# Fitting a minibinder to aminodeoxychorismate synthase subunit II

The site on aminodeoxychorismate synthase subunit II poses a mixed chemical problem. Aromatic rings lie beside exposed backbone groups and charged side chains, so a binder has to cover greasy surface while compensating the polar groups that it shields from water.

Target sequence: MLLMIDNYDSFTYNLYQYFCELGVEVKVVRNDEIDIVGIEALNPSHLVISPGPCTPNEAGISLEAIKYFASKLPILGVCLGHQSIAQVFGGDVVRAKKVMHGKTSAITHTSRSVFKGLNNPLTVTRYHSLIVKKETLPECFEVTAWTETESGDMDEIMGFCHKSLPIEGVQFHPESILTEQGHEILRNFIQK

The starting binder had 63 residues in three helices: NEKEEKLEYYASAMWMMAKGYMPPLSEEEFNLQVRITVEYYKRLGFTEEEIDERLARYMEEHQ

All structures and effects on binding described here were computed, and none has been checked by experiment. Each design was made from the best design so far and compared with it.

## The two contact helices and their connecting loop

Changing binder Glu8 to Met, in the first helix, made predicted binding much weaker. The glutamate had rested against target His101 and hydrogen-bonded to it. Methionine is a poor substitute for a carboxylate, but the variant could not be placed reliably on the target, so the cause remained uncertain.

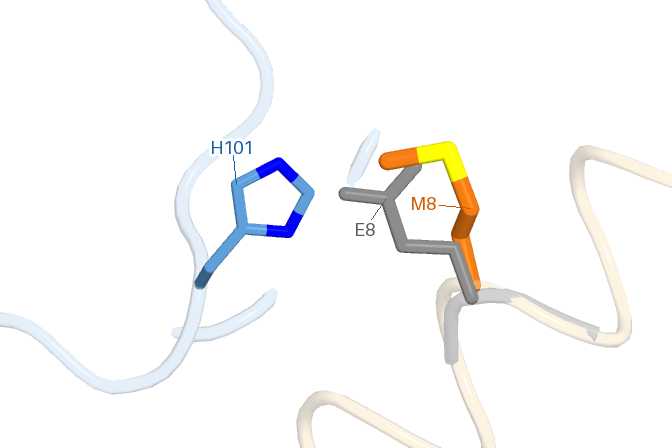
Binder Glu8 to Met, overlaid on the earlier pose near target His101, with the old side chain gray, the new one orange and the target blue. In every panel, a dashed line is a polar contact in that particular model; some don't hold up in repeat predictions, and the text doesn't count them.

With Ile36 to Val, in the binder's second helix, the design came out behind in the prediction. Both side chains lay against target Tyr8 and Arg30. Elsewhere, binder Gln33 gained hydrogen bonds to the backbone of target Ser10 and Tyr13, while binder Glu29 lost contact with that tyrosine. Valine, a carbon smaller, may have filled the space less well.

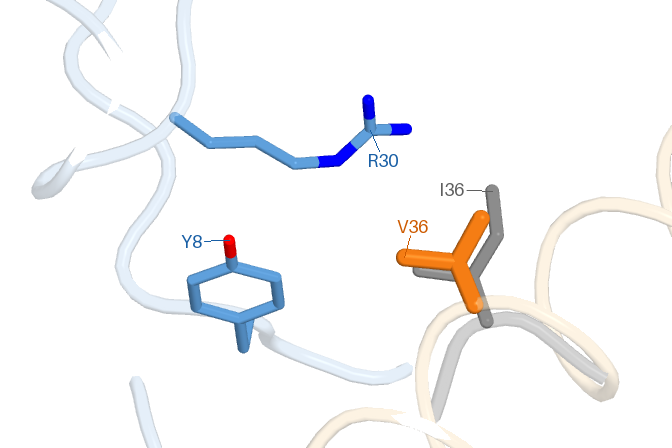
Binder Ile36 to Val, with target Tyr8 and Arg30.

Pairing Pro23 to Asn in the binder's loop with Tyr40 to Asn in its second helix was strongly disfavored by the calculation. The proline had touched target Asn14, Tyr18 and Ile177, with a backbone hydrogen bond to Asn14, and the tyrosine had covered target Tyr8, Pro53 and Cys54. No dependable binding mode emerged. Exchanging rings for small amides probably sacrificed nonpolar contact, though neither substitution could be blamed individually.

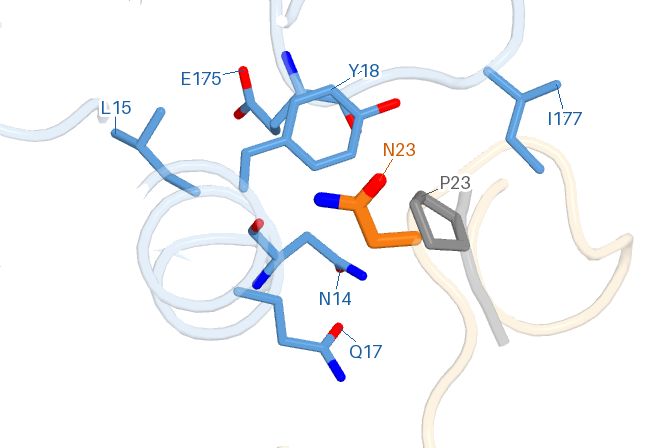
Binder Pro23 to Asn, overlaid on the earlier pose near target Asn14, Tyr18 and Ile177.

The modelled interaction got stronger with binder Thr37 to Asn, in the second helix. Threonine had only grazed target Tyr8 and Ser10, whereas asparagine hydrogen-bonded to the backbone of target Tyr8 and Asp9. Its amide evidently reached groups that the shorter hydroxyl could not. Among other shifts, binder Glu29 gained a hydrogen bond to target Gln17, and binder Glu8 lost its bond to target His101, suggesting that this bond was dispensable. Asn37 was carried forward.

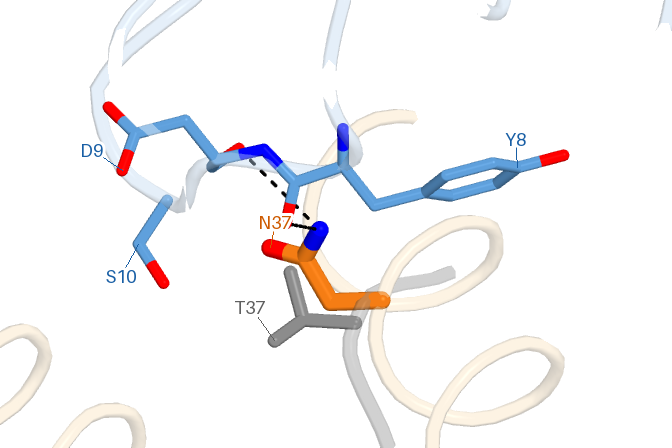
Binder Thr37 to Asn, with target Tyr8, Asp9 and Ser10.

## Around target Tyr127

Ser12 to Tyr, in the binder's first helix, was predicted to be severely damaging. Serine had nestled against target Tyr127 and formed a hydrogen bond with it. The variant had no trustworthy placement, plausibly because such a close approach left no room for another ring.

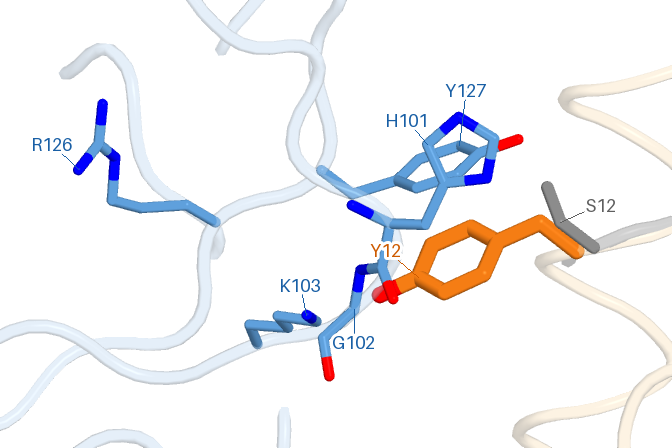
Binder Ser12 to Tyr, overlaid on the earlier pose near target His101, Gly102 and Tyr127.

One turn away, binder Tyr9 to Phe left predicted binding about the same. Removing the hydroxyl cost hydrogen bonds to target Asp9 and the Gly52 backbone, but the ring still met target Pro53 and Tyr127. Those bonds may have done little more than repay the cost of taking the hydroxyl out of water. The best design so far kept tyrosine.

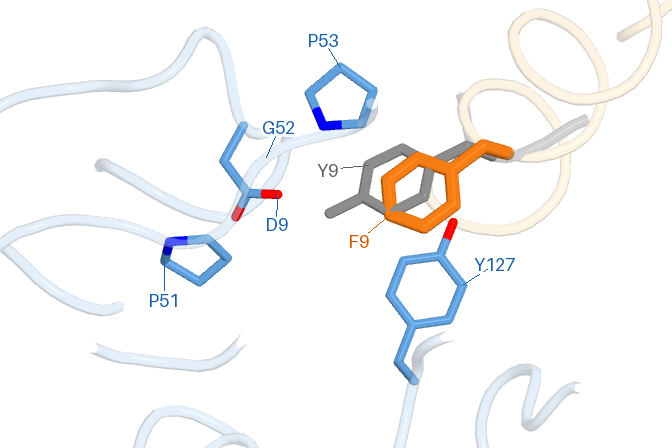
Binder Tyr9 to Phe, with target Asp9, Gly52, Pro53 and Tyr127.

## Along the target's N-terminal loop and helix

A design combining binder Lys6 to Gln and Asn37 to Thr fell far behind in the prediction. Lys6, in the first helix, had leaned on target Cys54 and formed a salt bridge with target Glu58, while Asn37 had bonded to the target backbone. The variant's position was unresolved. Undoing the earlier gain presumably hurt, and losing the charge may have added to it, but the lysine substitution was never examined alone.

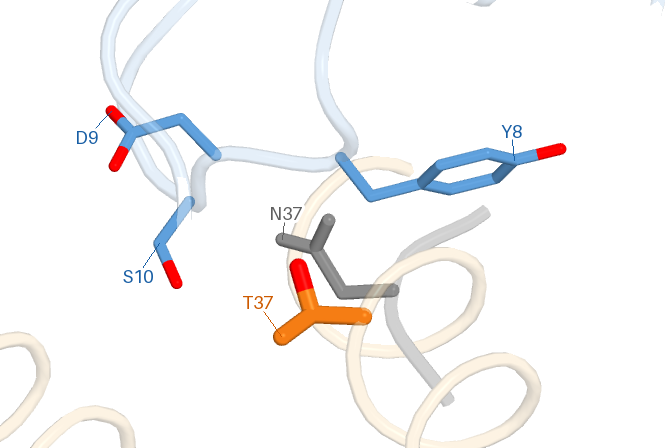
Binder Asn37 to Thr, with target Tyr8, Asp9 and Ser10.

In the binder's loop, Leu25 to His greatly weakened the modelled interaction. Leucine had sat against target Tyr13 and Asn14. No convincing complex was obtained with histidine, whose flat, polar ring may have been a poor match for that space.

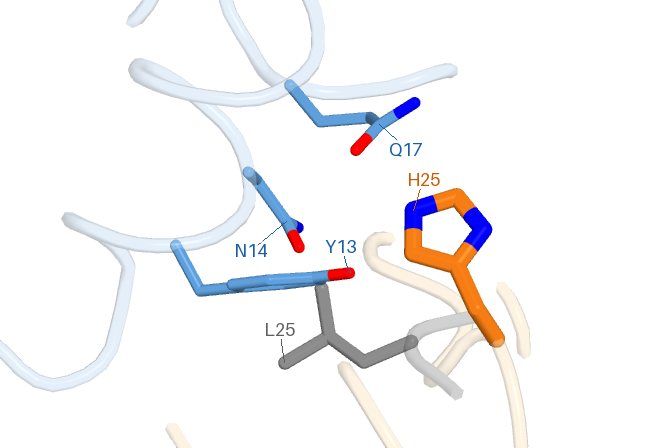
Binder Leu25 to His, with target Tyr13, Asn14 and Gln17.

Binder Leu25 to Ile together with Arg43 to Glu was heavily disfavored by the calculation. Arg43, in the second helix, had made a hydrogen bond to target Tyr8 and a salt bridge with target Asp32. Glutamate would bring like charges together, and isoleucine's branch near the backbone could alter the loop's fit against target Tyr13. Either might explain why the design found no reliable seat.

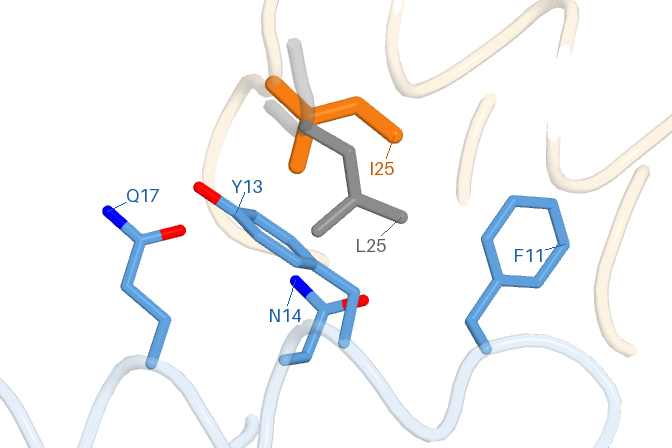
Binder Leu25 to Ile, with target Phe11, Tyr13, Asn14 and Gln17.

Predicted binding was far weaker after Met16 to Val in the binder's first helix. Methionine had stretched across target Phe11, Gly102 and Tyr127. The new arrangement was uncertain, but valine probably lacked the reach to span that patch, and it is also less suited to a helix.

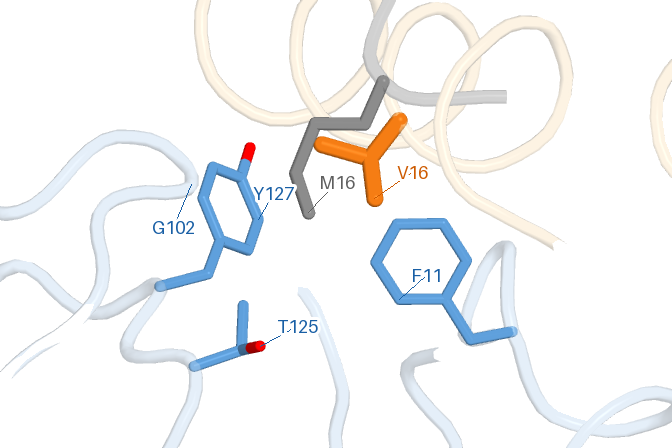
Binder Met16 to Val, overlaid on the earlier pose near target Phe11, Gly102 and Tyr127.

Binder Met14 to Leu and Tyr41 to Phe, in the first and second helices, were together predicted to be very damaging. The methionine had merely brushed target Ser10, and the tyrosine had contacted target Pro53. These modest contacts did not explain why such conservative substitutions left no well-defined complex.

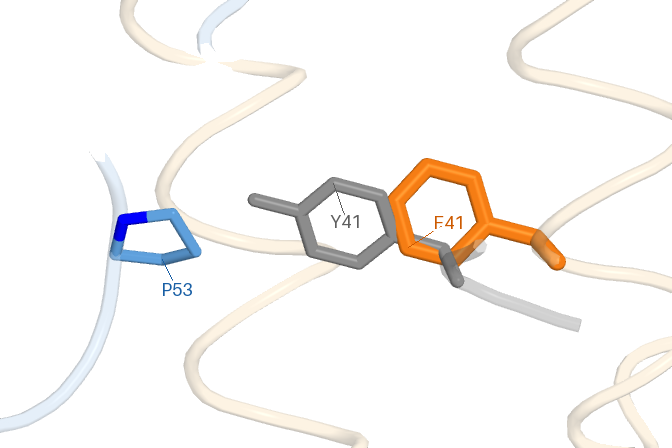
Binder Tyr41 to Phe, with target Pro53.

## The binder's first helix and the adjoining loop

Binder Glu5 to Asp was predicted to be tolerated, with essentially no change. The shorter side chain preserved the salt bridge with target Arg95, suggesting some latitude in length near the start of this helix. Glu5 stayed in place.

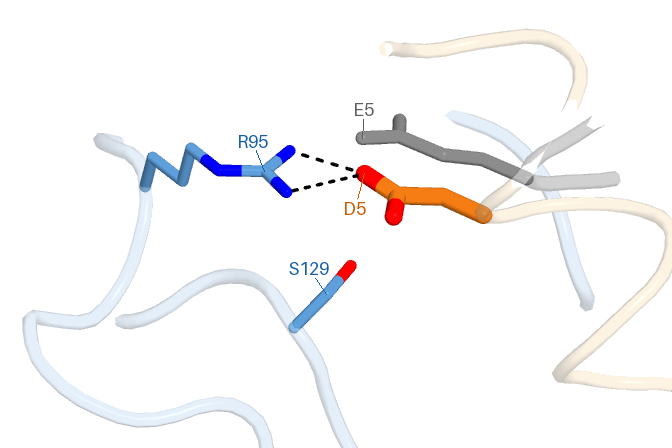
Binder Glu5 to Asp, with target Arg95 and Ser129.

Toward the other end of the helix, binder Met17 to Arg made predicted binding much stronger. Methionine had simply rested on target Phe11. Arginine kept that contact and added hydrogen bonds to target Asn14 and the backbone of target Ser10. The likely advantage was that its hydrocarbon stem covered the ring while its guanidinium satisfied the polar groups beside it. The gain came despite binder Glu2 now lying near the like charge of target Glu58, and Arg17 joined Asn37 in the best design so far.

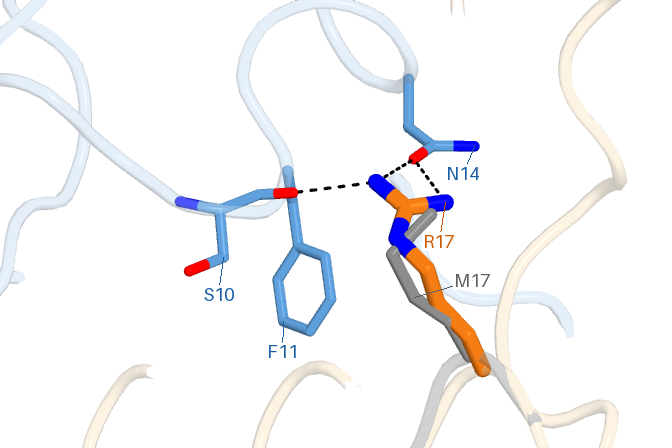
Binder Met17 to Arg, with target Ser10, Phe11 and Asn14.

Tyr21 to Asn, in the binder's loop, came out far behind in the prediction. Both residues used their backbone to hydrogen-bond with target Ser176 and Ile177, and both touched target Leu178. The unchanged partners offered no explanation, although a small amide might cover leucine less effectively than a ring.

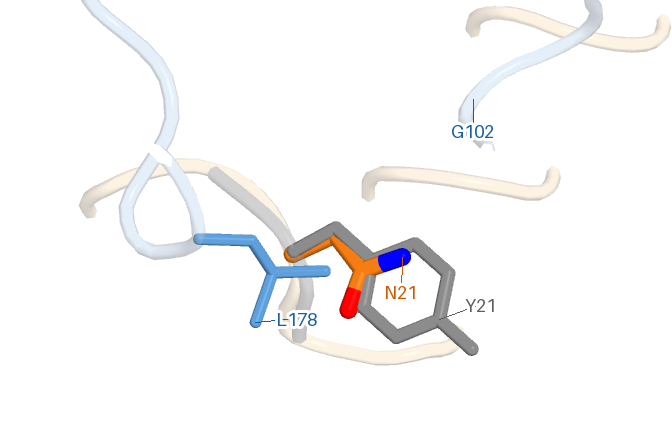
Binder Tyr21 to Asn, with target Gly102 and Leu178.

The calculation strongly disfavored binder Glu5 to Lys. The substitution put a positive charge where glutamate had paired with target Arg95, and the binder could no longer be positioned with confidence. Since aspartate had been tolerated, the sign of the charge was probably what mattered.

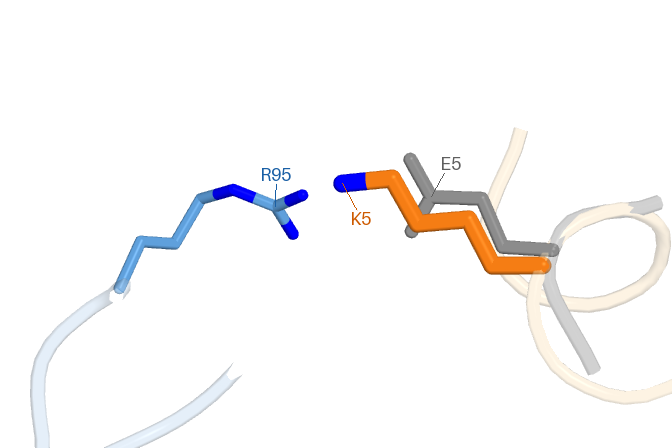
Binder Glu5 to Lys, overlaid on the earlier pose near target Arg95.

With binder Tyr21 to Phe, the modelled interaction was about as strong as before. The backbone hydrogen bonds and the contact with target Leu178 all persisted. Set beside the asparagine result, this suggested that the ring was useful and its hydroxyl optional. The substitution was not carried forward.

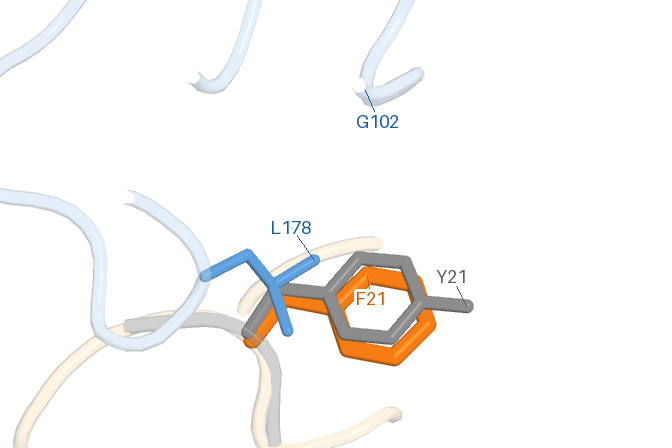
Binder Tyr21 to Phe, with target Gly102 and Leu178.

## Over target Phe11 and Tyr13

Combining binder Ala13 to Tyr and Met22 to Tyr sharply weakened predicted binding. The alanine, in the first helix, had sat directly on target Phe11, and the loop methionine had fitted among target Phe11, Asn14, Glu175 and Ser176. No credible placement resulted. Crowding around the phenylalanine was a reasonable inference, though either new ring could have caused it.

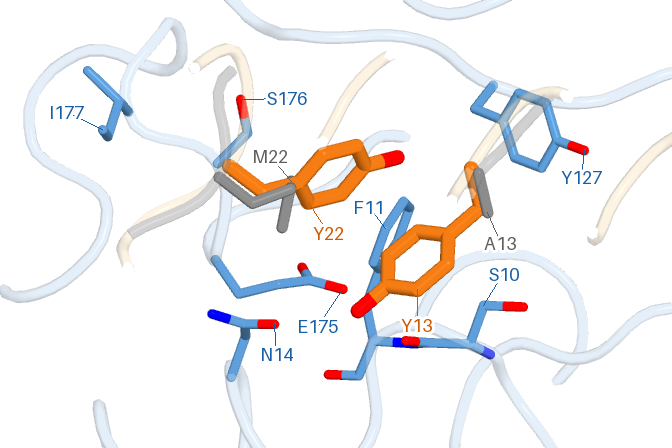
Binder Ala13 to Tyr and Met22 to Tyr, overlaid on the earlier pose near target Phe11, Asn14, Tyr127 and Glu175.

Glu29 to Leu with Leu32 to Lys, both in the binder's second helix, was predicted to be advantageous. Position 29 exchanged a hydrogen bond to target Gln17 for contact with target Tyr13 and Tyr16, while Lys32 lay against target Tyr13 as leucine had. Covering the tyrosines may have been worth more than an exposed hydrogen bond, but the separate contributions were unknown. Both substitutions were kept.

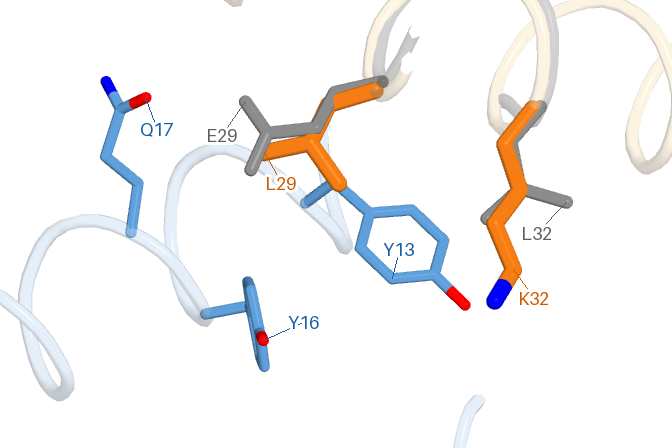
Binder Glu29 to Leu and Leu32 to Lys, with target Tyr13, Tyr16 and Gln17.

## The whole interface

The best design overall carried Met17 to Arg, Glu29 to Leu, Leu32 to Lys and Thr37 to Asn. It came out far ahead of the starting binder in the prediction, with a confidently modelled interface.

Its sequence: NEKEEKLEYYASAMWMRAKGYMPPLSEELFNKQVRINVEYYKRLGFTEEEIDERLARYMEEHQ

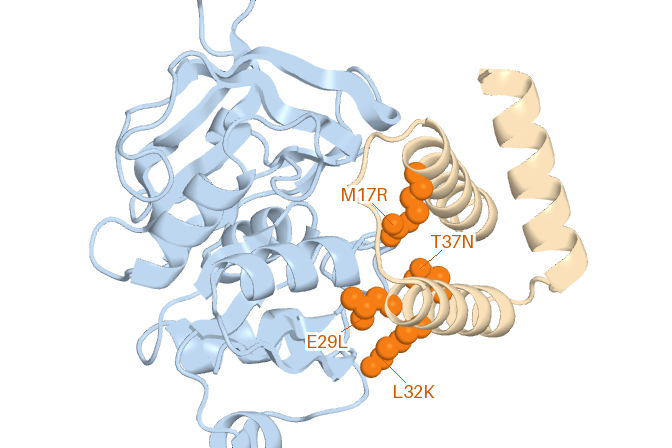
The whole final complex, with the target pale blue, the binder pale orange and the side chains that differ from the start as orange spheres.

The predictions favored a binder that covered the target's aromatic residues while bonding to the nearby backbone. The clearest cases were arginine at binder position 17 and asparagine at 37, both reaching the target loop from Tyr8 to Phe11. Leucine at binder position 29 and lysine at 32 were favored as a pair over target Tyr13.

Elsewhere on the binder, the calculations preferred an acid at 5, a small residue at 12, methionine over valine at 16, leucine at 25 and isoleucine over valine at 36. Either tyrosine or phenylalanine served at 9 and 21. They argued against a positive charge facing target Arg95, a bulky ring at binder position 12, methionine at 8 and a small amide at 21. Binder Lys6, Ala13, Met14, Met22, Pro23, Tyr40, Tyr41 and Arg43 were changed only in disfavored pairs, so the predictions supported keeping them without establishing which were essential.